# A nanobody interface with ribosomal protein bS6

A loop valine on bS6, a protein of the bacterial small ribosomal subunit, lies against the framework and all three complementarity-determining regions (CDRs) of the starting nanobody. Nearby, the target presents charged side chains and accessible backbone.

Target sequence: MFPKNYETVFILTPVLSDAQMKDAVDKFRKVLTDNGAELIHEESMGLRKLAYTIQHKNTGYYQLFEFKAPGTIVEKLNTEYLRDERVIRHLTTALDKHAVEYNERKRKGLVGKKKQQTENAGEAK

Starting nanobody: EVQLVESGGGLVQPGGSLTLSCAASGFAVSKSTMAWYRQAPGKKRELVAGIFPGGIITYDDSVKGRFTISRDNAKNSVYLQMNSLRAEDTAVYYCARLPTKDYDDLDIVWGQGTLVTVSS

Co-folded model of the target and the binder:
């Protein structure tokens, strides 16, 4: 099975101290690396708003990993999420090549606005 | 409707003991993550102890060995046994129901609080 790019996001219960949150994040990083994942990016979002409906409540610690791994990782990761009562939500998504390139550009601050600044100067006659 | 009612607070001398109780209604404590928090004057509300549906328990380091969280599923109640109390334990104590996998809502449900004062 060929490796694919993935993004996994999970939300940890707010009943955790900072140390306990770190321990939970370390657990899932180790699940990825022990099962052949190459970690590309990780990010703690804290109590940030997300784009989906549950974000209106913003109660929890959000963690993201982007990684490349064989597809068998998804079942293993989901099993570990479901067994862990500290994890209240999770989502793992396969990324196509366009999404990977978009994420890299976003991290470099290259997403967006340079191409769309103002054709209006050329159209004003 | 979901409600949490705390009781058992009061004035106690240093070294003394109190038991706090939290009666829950509108949901089953056995299927929820339940916690005690406390808030001293001028401080943020902080975790004291938590109990998960599977029975795993967490404590803040400042209370380990002195406080014990427990629950009684038949009475739908959660307890905090506080021993060897110190002046720094003085606070309003809140029972809370925390989000779990089974809920769409990520809000914490709070009780009204019970005051514990540790003073000579």
């Amino acid at each position: 099975m060929f490796p694919k790019n993935y993004e996994t996001v999970f939300i940890l219960t707010p009943v955790l101290s900072d140390a306990q949150m770190k321990d939970a994040v370390d657990k899932f990083r180790k699940v990825l690396t022990d099962n052949g994942a190459e970690l590309i990016h990780e990010e703690s979002m804290g109590l940030r708003k997300l784009a989906y409906t549950i974000q209106h409540k913003n109660t929890g610690y959000y963690q993201l990993f982007e990684f490349k791994a064989p597809g068998t990782i998804v079942e293993k990761l989901n099993t570990e999420y479901l067994r862990d009562e500290r994890v209240i939500r999770h989502l793992t998504t396969a990324l196509d090549k366009h999404a990977v390139e978009y994420n890299e550009r976003k991290r470099k601050g290259l997403v967006g606005k340079k191409k769309q600044q103002t054709e209006n100067a050329g159209e004003a006659k | 409707e979901v409600q949490l009612v705390e009781s058992g607070g009061g004035l106690v001398q240093p070294g003394g003991s109190l038991t706090l109780s939290c009666a829950a209604s509108g949901f089953a404590v056995s299927k929820s993550t339940m916690a005690w928090y406390r808030q001293a004057p001028g401080k943020k509300r902080e975790l004291v102890a938590g109990i998960f549906p599977g029975g795993i328990i967490t404590y803040d380091d400042s209370v380990k060995g002195r406080f014990t969280i427990s629950r009684d599923n038949a009475k739908n109640s959660v307890y905090l046994q506080m021993n060897s109390l110190r002046a720094e334990d003085t606070a309003v104590y809140y029972c809370a129901r925390l989000p779990t996998k089974d809920y769409d809502d990520l809000d914490i449900v709070w009780g009204q609080g019970t005051l514990v004062t540790v003073s000579s």

Every structure and binding outcome here comes from computation rather than experiment. Residues are numbered sequentially along each chain, not by an antibody scheme.

At the outset, binder Thr33, Leu47, Phe52 and Leu98 surround that valine, target Val15. CDR2 also meets target Glu85 and Arg86, while CDR3 runs alongside the target strand bearing Ile88 and Arg89. All replacements are in the binder, and each mutant is built on the current lead, the best design so far.

## The Val15 loop and the Arg89 strand

With T33I, Y103D and D107T installed, the nanobody is predicted to be a far superior binder to the start. Binder Ile33 keeps target Val15 and reaches Thr13, plausibly because it offers more nonpolar surface than threonine. Binder Asp103 retains the backbone hydrogen bond to target Arg89, whereas Thr107 gives up a salt bridge to target Lys57. Elsewhere, CDR2 gains contacts and CDR3 loses some. The credit cannot be divided, and this mutant becomes the current lead.

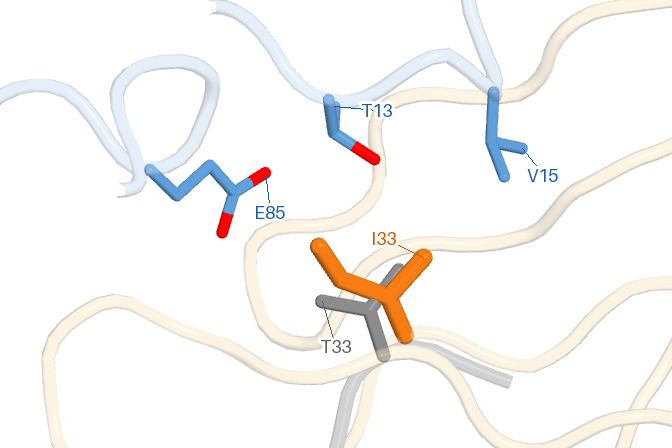
T33I beside target Thr13, Val15 and Glu85, with the old side chain gray, the new one orange and target residues blue. Each close-up shows one of several predicted models, with close polar atoms joined by dashes; a bond that most other predictions lack is treated as absent in the text.

Y59H, T100R and D103E leave the nanobody a much weaker predicted binder, with no reliable placement on the target. In the lead, binder Tyr59 only grazes target Ser17, as binder Thr100 does target Ile88 and Arg89. A new arginine might repel Arg89, but these light contacts do not establish a cause.

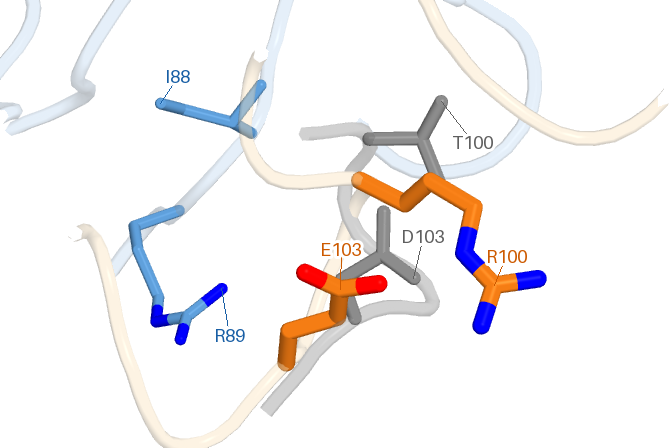
T100R and D103E near target Ile88 and Arg89.

The pairing of I33N and I56R is computed to be strongly unfavorable, and the complex becomes uncertain. Binder Ile33 had covered target Thr13 and Val15, and binder Ile56 had rested against target Glu85 and Arg86. Polar replacements may spoil this packing, even though arginine could in principle pair with the glutamate.

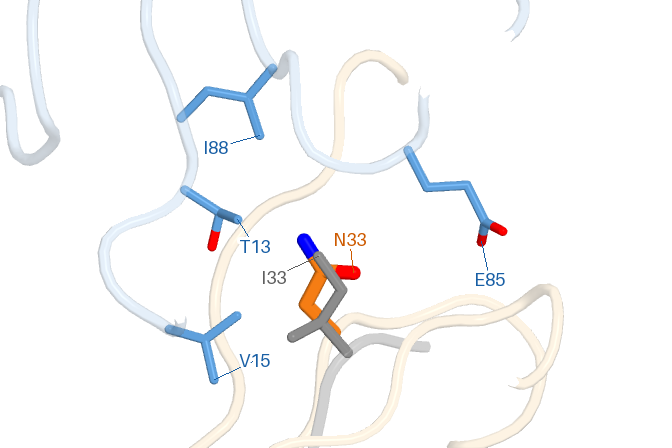
I33N with target Thr13, Val15, Glu85 and Ile88.

## Around binder positions 101 and 52

Versus the current lead, the mutant with G54E, K101S and L106F is expected to bind far worse. No dependable pose emerges. In the lead, binder Lys101 lies along target Leu82 and Ile88 and hydrogen-bonds to the backbone of Asp84 and Val87, a reach serine cannot match. Larger side chains at binder positions 54 and 106 may also crowd target Glu85 and Arg89.

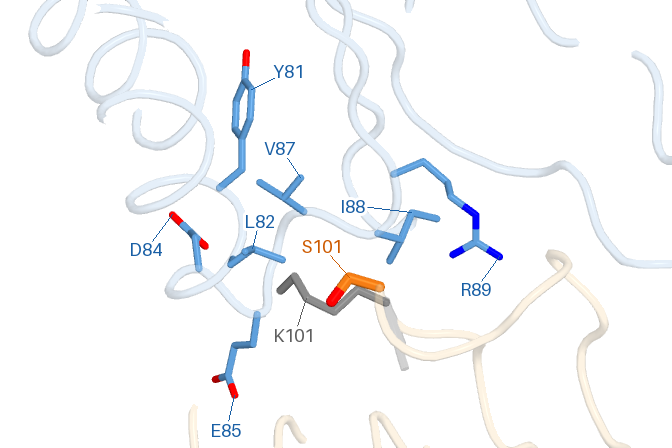
K101S among target Leu82, Asp84, Val87 and Ile88.

With F52N and K101H in place, the modelled binder is far inferior and cannot be positioned with confidence. Asparagine removes a ring that spanned target Thr13, Val15, Leu16, Glu85 and Arg86. Histidine, shorter than lysine and mostly neutral, probably suits the target's backbone carbonyls less well.

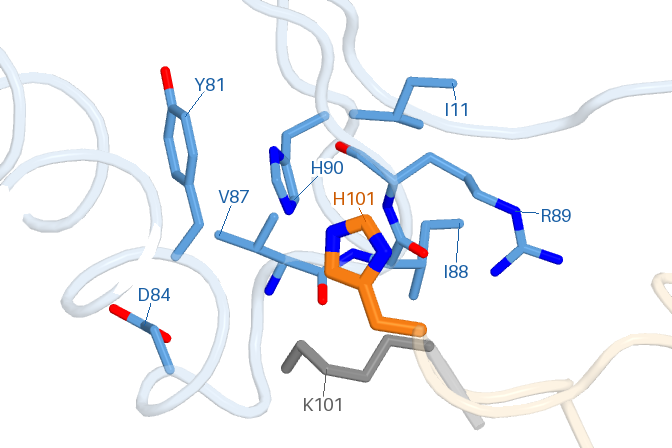
K101H, overlaid on the lead's pose, near target Asp84, Val87 and Ile88.

F52K and L106V make for a much weaker predicted binder, again without a trustworthy pose. Binder Lys101 is intact this time, but a positive charge replaces the ring beside target Val15 and Arg86, and valine shortens the side chain that met target Arg89. Either could contribute.

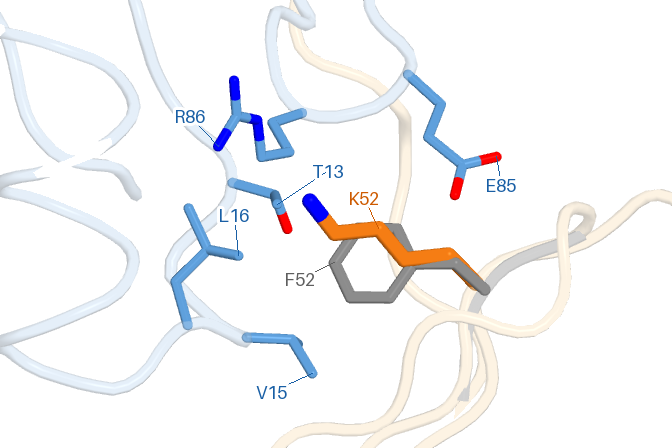
F52K, overlaid on the lead's pose, near target Val15, Glu85 and Arg86.

## CDR2 between target Gln20 and Glu85

For P53S with T58N, the predicted effect on binding is unfavorable. Binder Ser53 gains hydrogen bonds to target Glu85, although binder Gly54 and Ile56 lose their hold on it. Binder Asn58 still bonds to target Gln20, but exchanges the Ser17 backbone for that of Val15 and loses threonine's packing against target Val15 and Leu16.

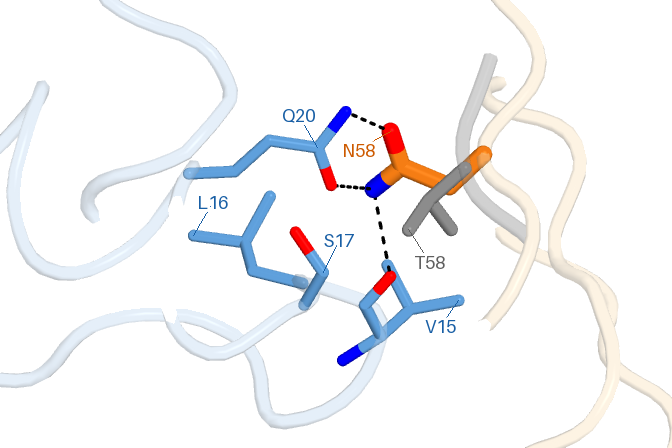
T58N with target Val15, Leu16, Ser17 and Gln20.

Compared with the current lead, the F52L and P53S mutant is modelled to bind better. Binder Leu52 keeps target Val15, Glu85 and Arg86 while releasing Thr13 and Leu16. Binder Ser53 again bonds to target Glu85, having the amide hydrogen and hydroxyl that proline lacks. Its presence in both mutants suggests that T58N was the earlier liability, though F52L may supply the gain here. Both replacements are carried forward.

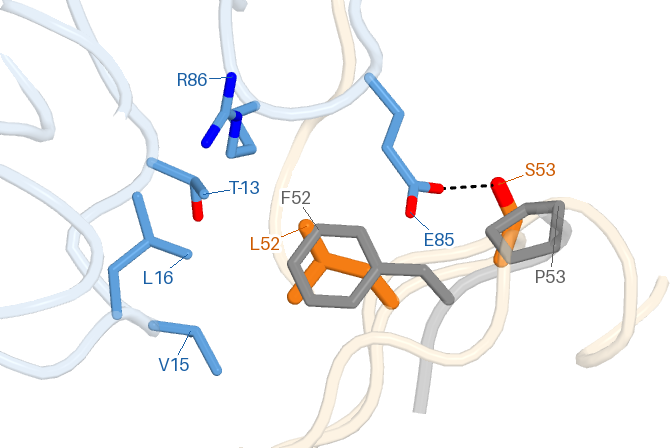
F52L and P53S beside target Thr13, Val15, Leu16, Glu85 and Arg86.

With S53H and L98F installed, the nanobody is expected to prove a superior binder. Binder His53 trades serine's hydrogen bonds for packing against target Glu85, which now bonds to the backbone of binder Ile56. Binder Phe98 touches target Pro14 and Val15 as leucine did, perhaps covering them more fully, while binder Leu52 loses Val15. This mutant becomes the current lead.

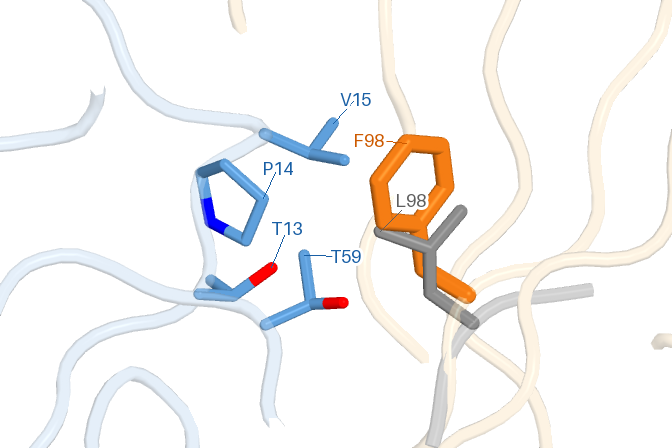
L98F with target Thr13, Pro14, Val15 and Thr59.

## The CDR3 flank

T100W and L106E leave the nanobody a weaker binder in the prediction. Binder Trp100 reaches target Glu85, and Glu106 moves from leucine's partners, target Asn58 and Arg89, to target His56 and Lys57. Binder Lys101 loses target Leu82 and its backbone bond to Arg89, suggesting that the new contacts come at the cost of CDR3's seating.

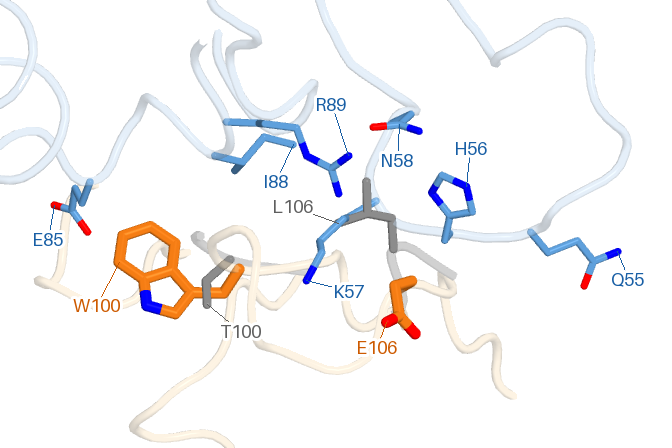
L106E and T100W with target His56, Lys57, Asn58, Glu85 and Arg89.

Together, G54N and L106I are computed to be unfavorable. Binder Asn54 touches target Glu85 without glycine's backbone bond, and binder Leu52 and Ile56 lose that glutamate, although His53 gains a hydrogen bond to it. Binder Ile106 keeps target Asn58 but not Arg89. The CDR2 turn may depend on glycine's flexibility.

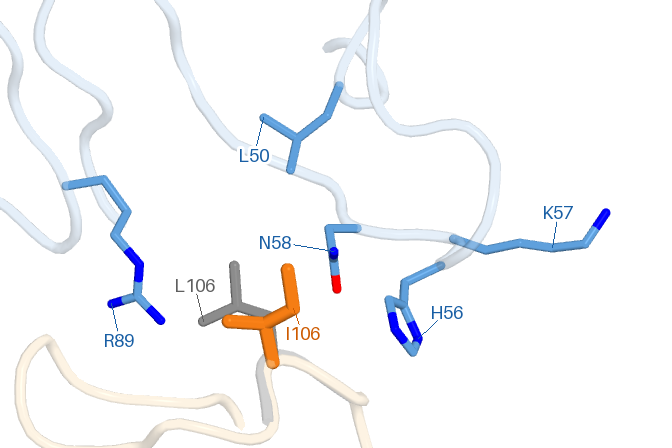
L106I near target Lys57, Asn58 and Arg89.

## The CDR2 turn and the Pro14–Val15 patch

Against the current lead, the mutant bearing L52E, H53D and I56H is predicted to bind far worse, and its placement is unresolved. All three positions had lain against target Glu85, so repulsion from the new carboxylates is a reasonable inference.

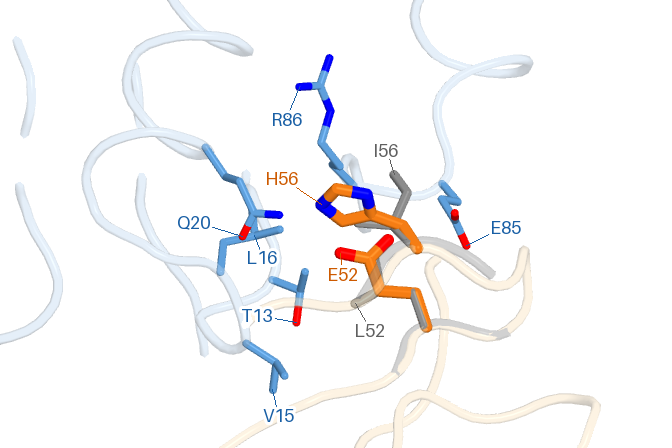
L52E and I56H, overlaid on the lead's pose, near target Glu85 and Arg86.

With L52G, I57V and F98M, the modelled binder is inferior. Binder Gly52 only brushes target Glu85 and loses Arg86. Binder Val57 preserves the backbone bond to target Gln20, and Met98 still meets target Pro14 and Val15. The missing leucine is a plausible cause, although binder Lys101 also loses its backbone bond to target Arg89.

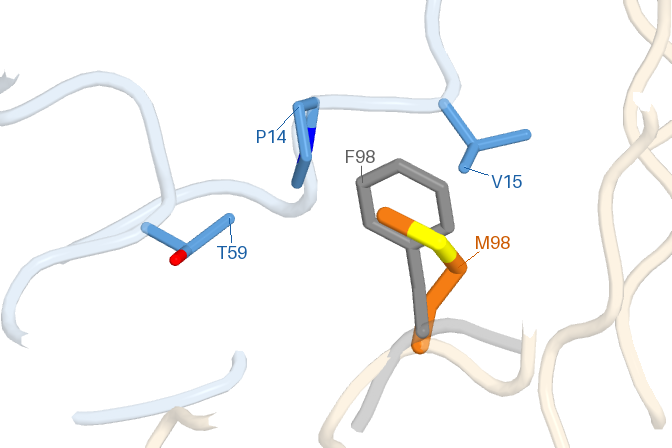
F98M against target Pro14, Val15 and Thr59.

L52Y and H53N yield a weaker predicted binder. Binder Tyr52 adds contact with target Thr13 and Val15, including a hydrogen bond to the valine's backbone. However, binder Asn53 scarcely reaches target Glu85, and binder Ile56 disengages from Glu85 and Arg86. Gains on one target loop apparently fail to repay losses on the other.

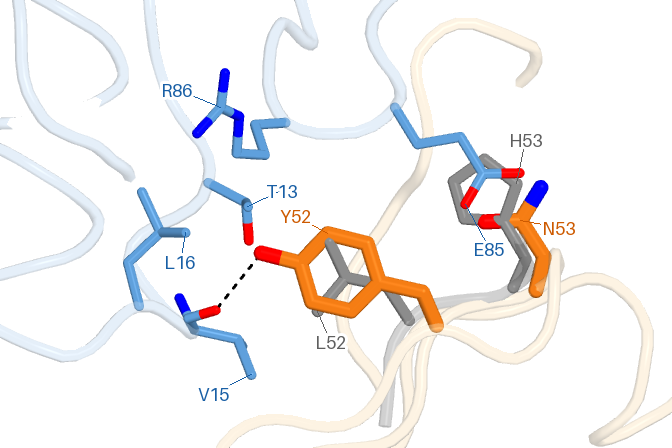
L52Y and H53N with target Thr13, Val15, Glu85 and Arg86.

The computed effect of T58N, F98I and D103S is strongly unfavorable. Binder Asn58 stays against target Val15 and Leu16 but bonds to the Val15 backbone in place of Ser17 and Gln20. Binder Ile98 and Ser103 keep their predecessors' contacts, while Ala35 loses target Val15 and Ile56 loses target Glu85. Altered bonding at position 58 may shift CDR2, though the contacts hardly explain so large a decline.

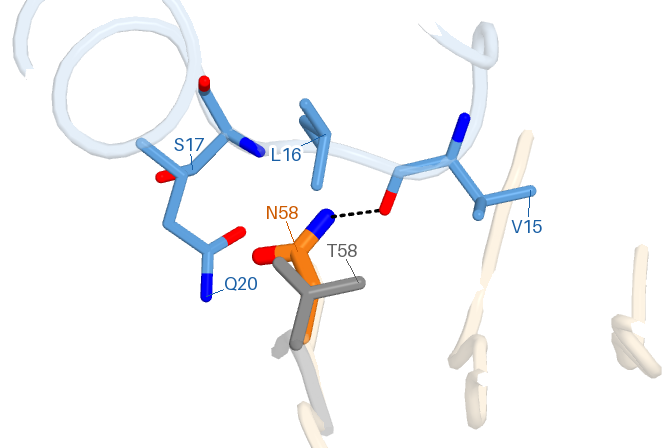
T58N beside target Val15, Leu16, Ser17 and Gln20.

Versus the current lead, the L52M, F98L and K101Y mutant is expected to bind far worse. Binder Met52 and Leu98 retain the earlier partners. Binder Tyr101 rests against target Leu82, Ile88, Arg89 and His90 but lacks lysine's bonds to the Asp84 and Val87 backbone, for which aromatic packing may be a poor substitute.

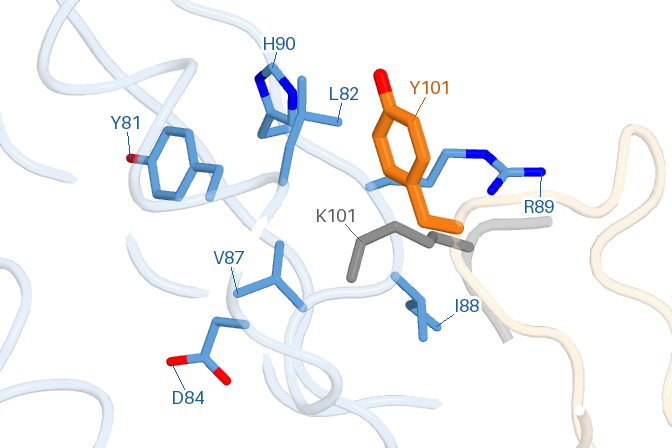
K101Y among target Leu82, Asp84, Val87, Ile88, Arg89 and His90.

## The whole interface

The best design overall carries T33I, F52L, P53H, L98F, Y103D and D107T. Its interface is confidently modelled, and it is predicted to bind far better than the start.

Final nanobody: EVQLVESGGGLVQPGGSLTLSCAASGFAVSKSIMAWYRQAPGKKRELVAGILHGGIITYDDSVKGRFTISRDNAKNSVYLQMNSLRAEDTAVYYCARFPTKDDDDLTIVWGQGTLVTVSS

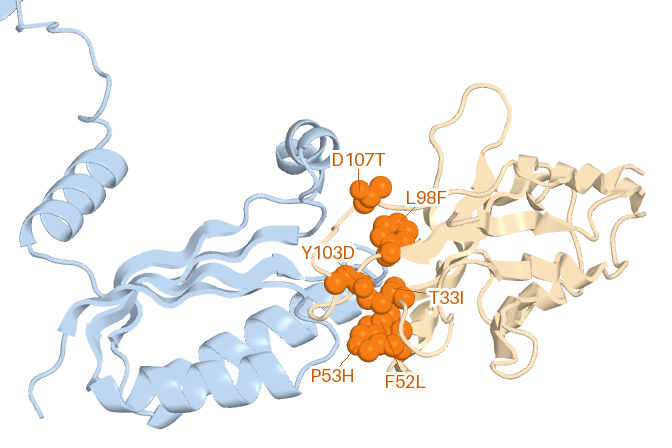
The final complex, with the target pale blue, the binder pale orange and side chains that differ from the start as orange spheres.

Because replacements always come in groups, preferences at single positions remain inferences. The predictions favor nonpolar cover for target Pro14 and Val15, supplied by binder Ile33 and Phe98 with Ala35 and Leu47. Against target Glu85 and Arg86, they favor packing from binder Leu52, His53 and Ile56, with Gly54 offering its backbone. Binder Thr58 suits the target's Val15–Gln20 segment by combining packing with hydrogen bonds.

In CDR3, the favored residues are lysine at 101, long enough to reach the backbone of target Asp84 and Val87, and leucine at 106 against target Asn58 and Arg89. Binder position 103 contacts the target through its backbone. The predictions argue against charged side chains or glycine at binder position 52, acidic residues facing target Glu85, asparagine at binder positions 33 and 58, and giving up Lys101.